User: How does this 68-residue minibinder sit on its target, an ESAT-6-like protein from Mycobacterium?

Target: MVVTSAENDAGGRSLQIIPERVDSLAGEIGAATAQFGNALRGVDDEVRNLLGTGWQGTPGSQFHDAFVEWHNGASKVVSGMTELVEALRTAAQSFHNADQPR

Starting design: MSEIKKELEKSYEKLEKAVEKIKKEDPEKGRKMAKILDKIKELMEKADIEEQIELILELVKLILKLLQ

The two are predicted to dock like this:
Amino acid sequence: MVVTSAENDAGGRSLQIIPERVDSLAGEIGAATAQFGNALRGVDDEVRNLLGTGWQGTPGSQFHDAFVEWHNGASKVVSGMTELVEALRTAAQSFHNADQPR
Amino acid sequence: MSEIKKELEKSYEKLEKAVEKIKKEDPEKGRKMAKILDKIKELMEKADIEEQIELILELVKLILKLLQ
Repeated sequence: MVVTSAENDAGGRSLQIIPERVDSLAGEIGAATAQFGNALRGVDDEVRNLLGTGWQGTPGSQFHDAFVEWHNGASKVVSGMTELVEALRTAAQSFHNADQPR
Repeated sequence: MSEIKKELEKSYEKLEKAVEKIKKEDPEKGRKMAKILDKIKELMEKADIEEQIELILELVKLILKLLQ
């Protein structure tokens, strides 16, 4: 790969470049997924701490119910990002396997 | 857009309404909840990545078809 990257800008084929770009993108999205998940847990902890101090009437109950709904949606975002990372890594692996002798 | 983004936006609007009511009844707790709401808004802005992720996934699928 080192020789091909030094020479290969004019003659490089997308097959060798695509797996590296796909793997790099998967890593980038994976890091963003981890950061989002950590932030989501932090917000969840803060809400649970405030719930432990007691709610005030109907507005407190409305906040709790809306937060549960929001948290469920945010968890689906994490799941979707995780699925994308898995799909990208599978695609990158398929390109690597296609280049290997069987 | 994705159904998840619509779900987040609808629940966020409910959170805003609840925080405004809390501020009227207990300004101190309302202020604490508003800080959490700000963090939730920041996370929702990061969650817009889901729309970009869907576009990227469709691009990857197209590239794989072209390489068949």

Expert: Every structure and outcome here comes from computation, not experiment. The binder's first helix follows the target from P59 to K76. Its second runs past target L50, V43 and F36, then on toward L84 and F95. Both bring hydrophobic side chains against target F63, F67 and W70.

User: Binder L43, in the second helix, touches target F36, A39, V43 and W70. Would L43→R leave it binding any differently?

Expert: Yes, more weakly, by prediction. No reliable pose emerges, but a charge probably suits this hydrophobic patch poorly.

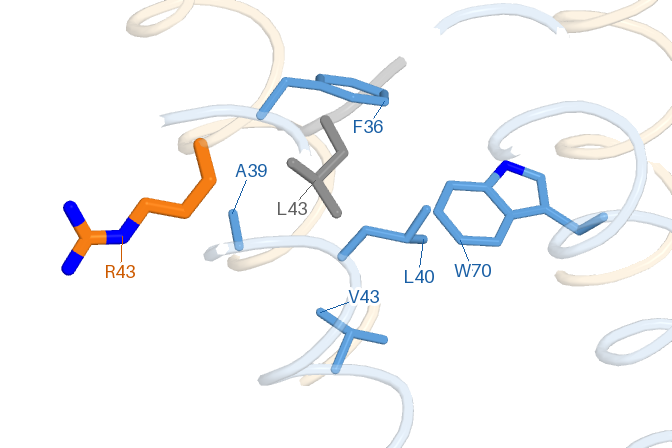
L43→R laid onto the earlier pose near target F36, V43 and W70, with the old side chain gray, the new orange and target residues blue. The close-ups each come from a single predicted structure, whose polar contacts are dashed; a bond that most other predictions lack is treated as absent in the text.

User: In the first helix, binder L8 meets target W70, G73 and A74. Do you estimate that L8→W strengthens, weakens or preserves binding?

Expert: Preserves it, by this estimate. Tryptophan also reaches target F36 and V77 and hydrogen-bonds to W70's backbone. Binder E7 loses its salt bridge and K46 its packing, perhaps offsetting the gain.

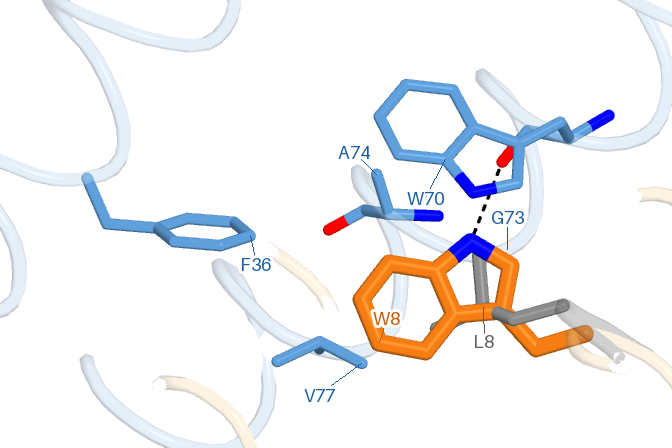
L8→W with target F36, W70, G73, A74 and V77.

User: Binder I53 lies against target M81 and L84. Describe the change in predicted affinity from I53→L.

Expert: Predicted affinity holds steady. Leucine only grazes those residues, but binder I56 and I63 pick up contacts that may compensate.

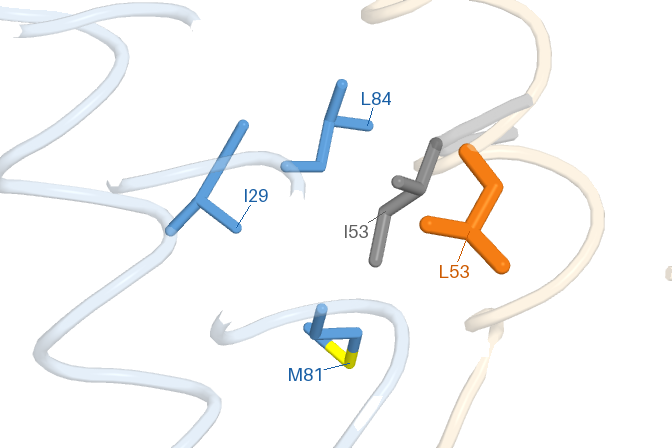
I53→L with target I29, M81 and L84.

User: How does binding shift, if at all, with L8→A + K46→Y? Binder L8 sits against target W70, and K46 against target F36.

Expert: It shifts downward in the prediction, with no dependable pose. Alanine may leave a gap beside target W70, though this round cannot separate the edits.

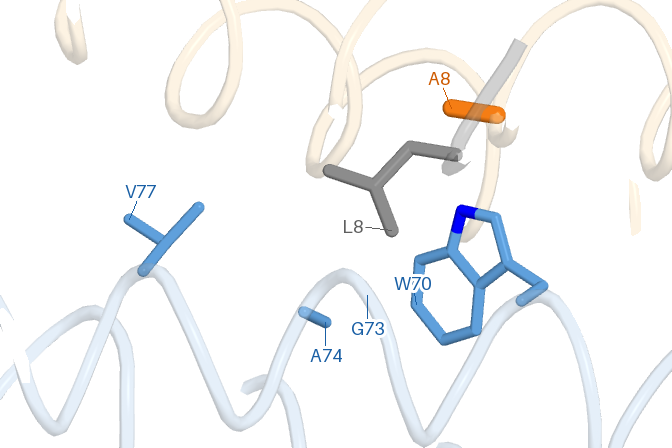
L8→A with target W70, G73, A74 and V77.

User: Binder E7 forms a salt bridge with target K76. Would E7→R alter binding?

Expert: Yes, it is predicted to weaken. The placement is uncertain, but repulsion between arginine and that lysine is plausible.

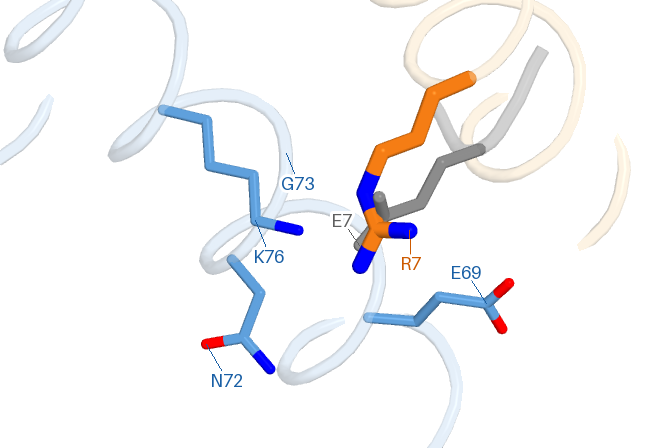
E7→R with target E69, N72, G73 and K76.

User: What is your best estimate for E7→Q, which replaces the same salt-bridging residue?

Expert: It strengthens binding, by this estimate, and becomes the incumbent, the design that further edits build on. Glutamine hydrogen-bonds to target N72 and the backbone of E69, and touches G73. Its neutral amide both donates and accepts hydrogen bonds, which may suit this mixed-charge site in the present design.

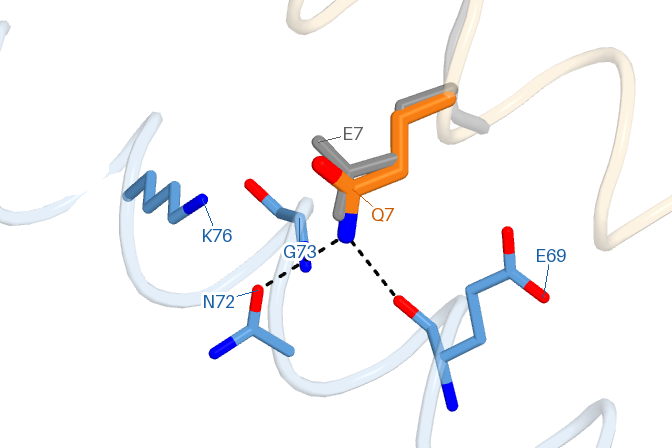
E7→Q with target E69, N72, G73 and K76.

User: Binder E25 rests on target P59, and K46 now only brushes target F36. How does predicted affinity change with E25→N + K46→E?

Expert: Predicted affinity stays level, so the incumbent remains. Binder N25 nearly loses target P59, while binder E46 settles against target F36 and binder A47 against target V77. These small changes may balance.

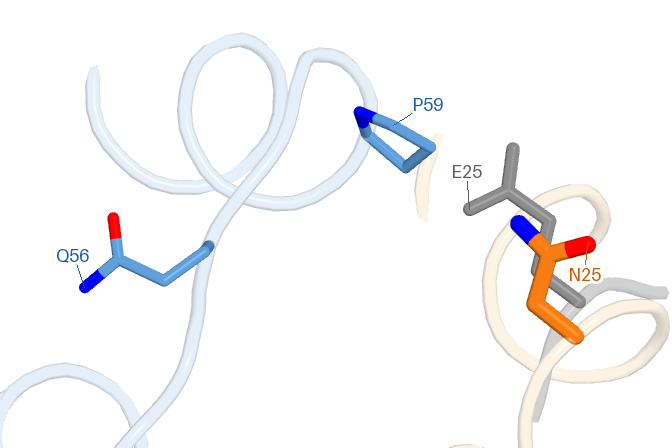
E25→N with target Q56 and P59.

User: Binder L15 nestles among target F63, A66, F67 and W70, and binder M33 meets target L50 and F63. Does binding shift with L15→I + M33→W?

Expert: Predicted binding shifts downward, and no trustworthy pose results. Isoleucine's branching near the backbone or tryptophan's bulk could disturb this aromatic core, but neither is tested alone.

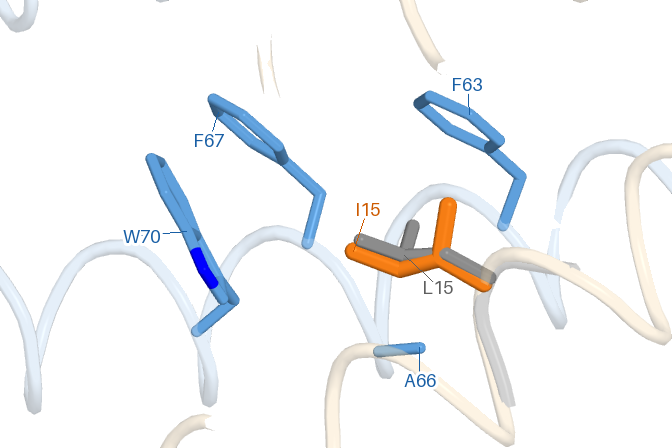
L15→I with target F63, A66, F67 and W70.

User: Binder L59 just grazes target L25. Would L59→G bind any differently from the incumbent?

Expert: No, essentially no differently in the model. The pose moves, with glycine skimming target L25, L84 and L88. Binder Q52, I56 and I63 gain packing while K29 loses a hydrogen bond. The leucine apparently contributes little.

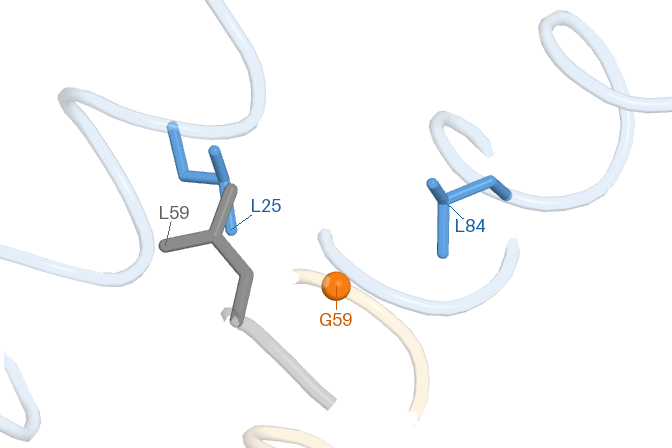
L59→G near target L25 and L84, with the old binder laid onto the new pose.

User: Binder K21 touches target P59 and hydrogen-bonds to target Q62, while binder L62 has no consistent contact. Does K21→R + L62→S strengthen, weaken or preserve binding?

Expert: Preserves it, as computed. Arginine merely brushes target Q62 and serine finds no lasting partner, suggesting that the lysine's contacts are dispensable.

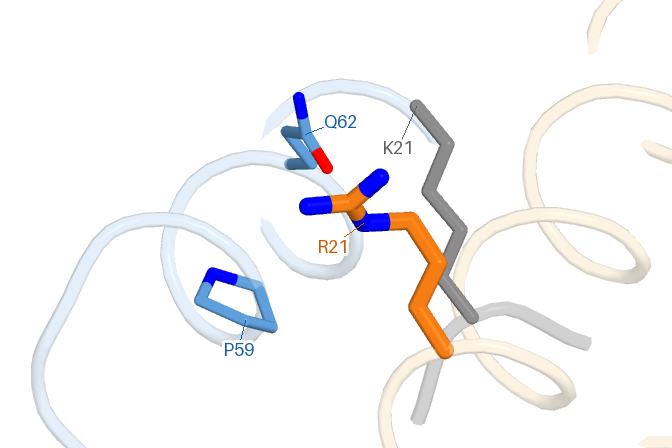
K21→R with target P59 and Q62.

User: Binder E50, midway along the second helix, has no stable contact with the target. Describe the predicted effect of E50→Y.

Expert: Predicted affinity rises sharply, making this the incumbent. Tyrosine lies against target V77, although binder K29 loses its hydrogen bond to the backbone of target G54. The ring probably covers hydrophobic surface that a charged glutamate cannot use.

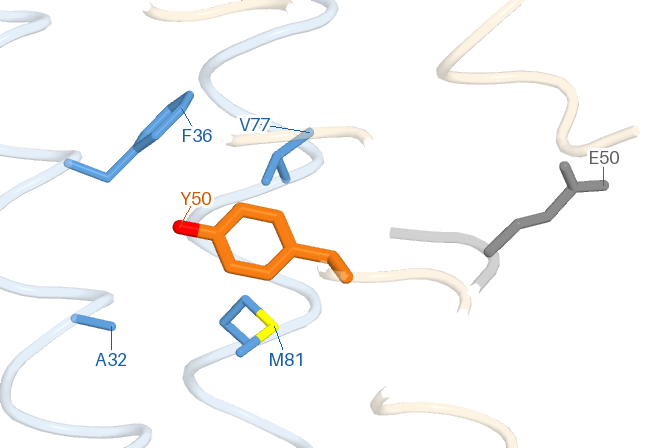
E50→Y near target A32, F36, V77 and M81, with the old binder laid onto the new pose.

User: Binder L8 contacts target W70, G73 and A74, and binder I40 contacts target V43, F67 and W70. How does binding shift, if at all, with L8→M + I40→L?

Expert: It shifts upward in the prediction, and both edits are kept. Each position retains its partners, while binder S11 gains a hydrogen bond to the backbone of target W70. The reshaped side chains may seat the helices better, though neither can take sole credit.

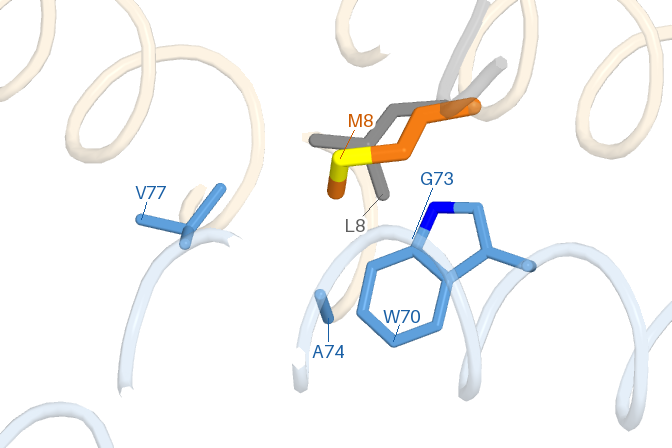
L8→M with target W70, G73, A74 and V77.

User: Binder L40 now sits against target V43, F67 and W70, while binder K61 lacks a regular partner. Would L40→F + K61→R change binding?

Expert: Yes, predicted binding is far weaker. Phenylalanine adds target V47 and arginine grazes target A87, but binder Q7, S11 and Y50 each lose a hydrogen bond. The ring may crowd the core, although its effect is not isolated.

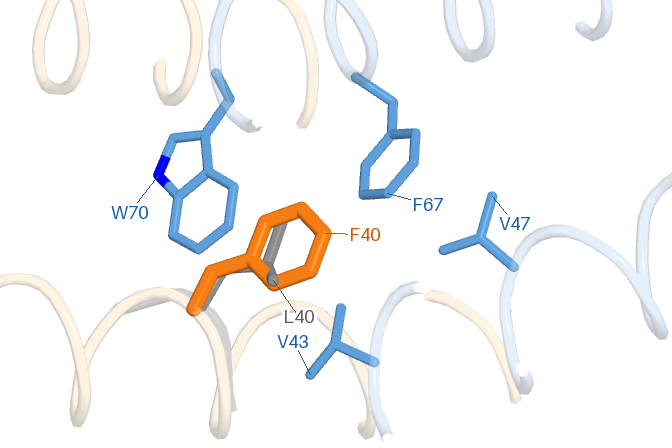
L40→F with target V43, V47, F67 and W70.

User: Binder K46 touches target F36, binder E54 has no settled contact, and binder L57 skims target L88. What is your estimate for K46→Y + E54→L + L57→W?

Expert: Binding strengthens, by this estimate, and all three edits join the incumbent. Tyrosine meets target A32 and F36, leucine meets target L84, and tryptophan spans target L84, A87 and L88. Together they plausibly extend hydrophobic coverage along the second helix.

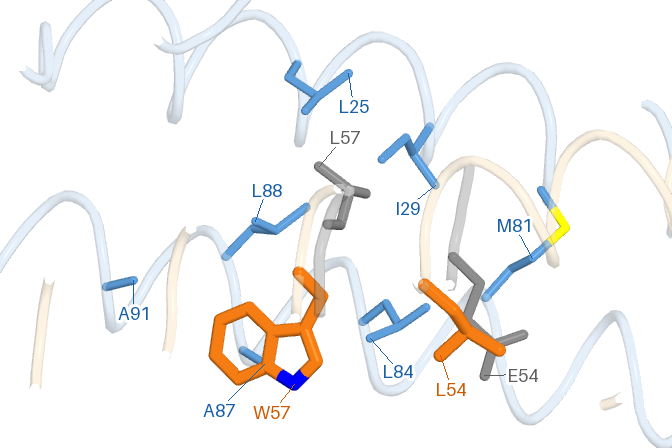
L57→W + E54→L with target M81, L84, A87, L88 and A91.

User: Binder Q7 now hydrogen-bonds to target N72, K76 and the backbone of E69. Describe the change in predicted affinity from Q7→E.

Expert: Predicted affinity holds steady, so glutamine stays. A salt bridge to target K76 replaces those bonds. Glutamine's earlier advantage seems to depend on the surrounding design, and the contacts don't explain why.

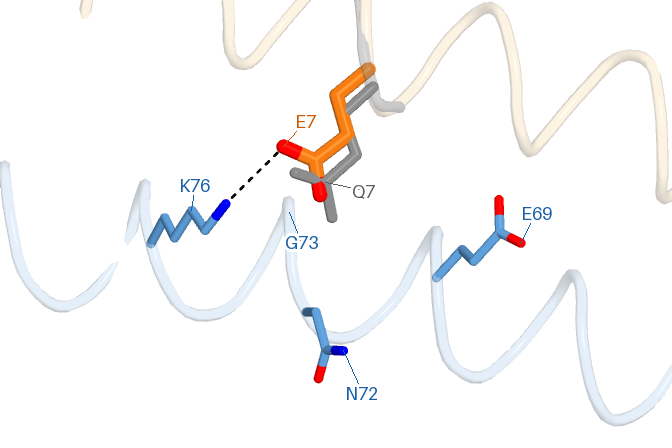
Q7→E with target E69, N72, G73 and K76.

User: Binder I53 now leans on target I29 and L84. Does binding shift with I53→G?

Expert: It doesn't shift appreciably in the model. Glycine hardly reaches either residue, and binder L54 and I63 each lose a contact while Y46 gains target Q35. With leucine also tolerated earlier, this position seems secondary.

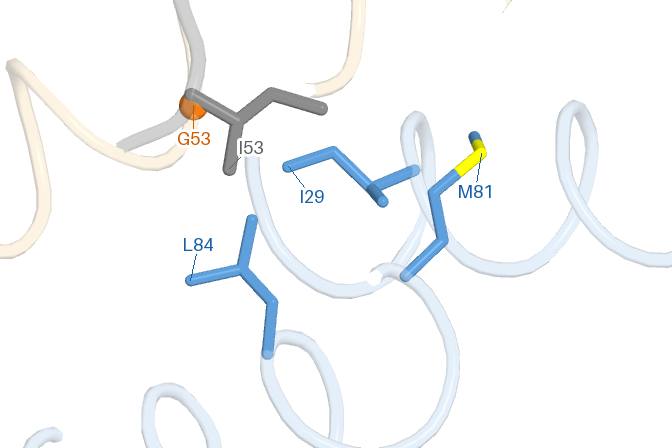
I53→G with target I29, M81 and L84.

User: Binder Q7 bonds to target E69, N72 and K76, and binder L54 touches target L84. Would Q7→H + L54→Y bind differently from the incumbent?

Expert: Yes, more weakly, as predicted. Histidine touches target E69 and keeps that backbone bond but loses the others. Tyrosine stays on target L84, while binder Y46, Y50 and I53 each shed a contact. Lost hydrogen bonds or disturbed packing could be responsible.

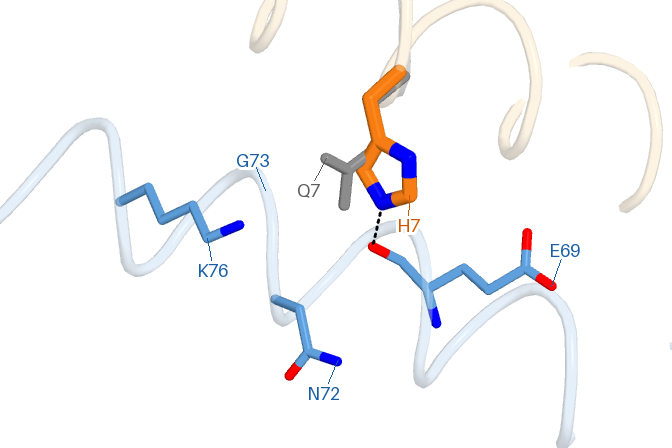
Q7→H with target E69, N72, G73 and K76.

User: Binder W57 covers target L84, A87 and L88, binder E58 has no persistent contact, and binder V60 meets target F95. Does W57→L + E58→R + V60→I strengthen, weaken or preserve binding?

Expert: Weakens it, by this estimate. Leucine keeps the same partners, arginine finds none, and isoleucine adds target V22. Binder Y50 loses target V77. Giving up tryptophan's broad surface may matter, but the other edits could contribute.

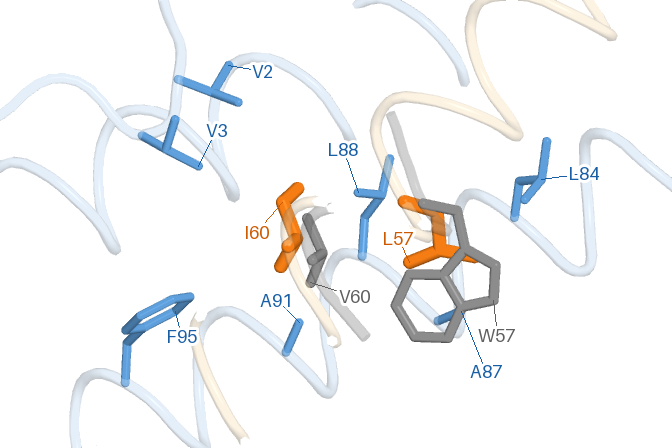
W57→L + V60→I with target L84, A87, L88, A91 and F95.

User: Which design comes out best overall?

Expert: The incumbent from round 14, carrying E7→Q + L8→M + I40→L + K46→Y + E50→Y + E54→L + L57→W. Its interface is confidently modelled, and its predicted binding is far stronger than the starting design's.

Final design: MSEIKKQMEKSYEKLEKAVEKIKKEDPEKGRKMAKILDKLKELMEYADIYEQILLIWELVKLILKLLQ

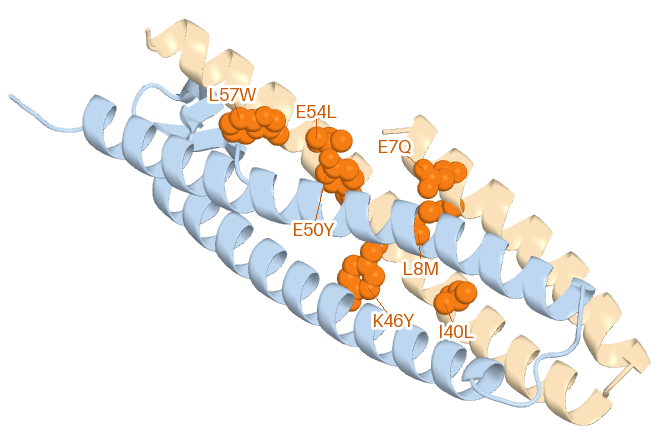
The whole final complex, with the target pale blue, the binder pale orange and side chains that differ from the start as orange spheres.

User: What does this target want from a binder?

Expert: The predictions favor medium-sized hydrophobic side chains, binder M8, L15, M33, L40 and L43, against the target's aromatic F36, F63, F67 and W70. Along the second helix they favor broader coverage. Tyrosine at binder 50, facing target V77, G80, M81 and L84, has the clearest support, while binder Y46, L54 and W57 help as a group. Binder 7 suits glutamine, with glutamate comparable in the final design, and binder 21, 25, 53, 59 and 62 tolerate the substitutions tried.

The predictions disfavor arginine at binder 7 or 43. Less certainly, because the evidence comes from combined edits, they argue against alanine at binder 8, isoleucine at 15, and large rings at 33 or 40.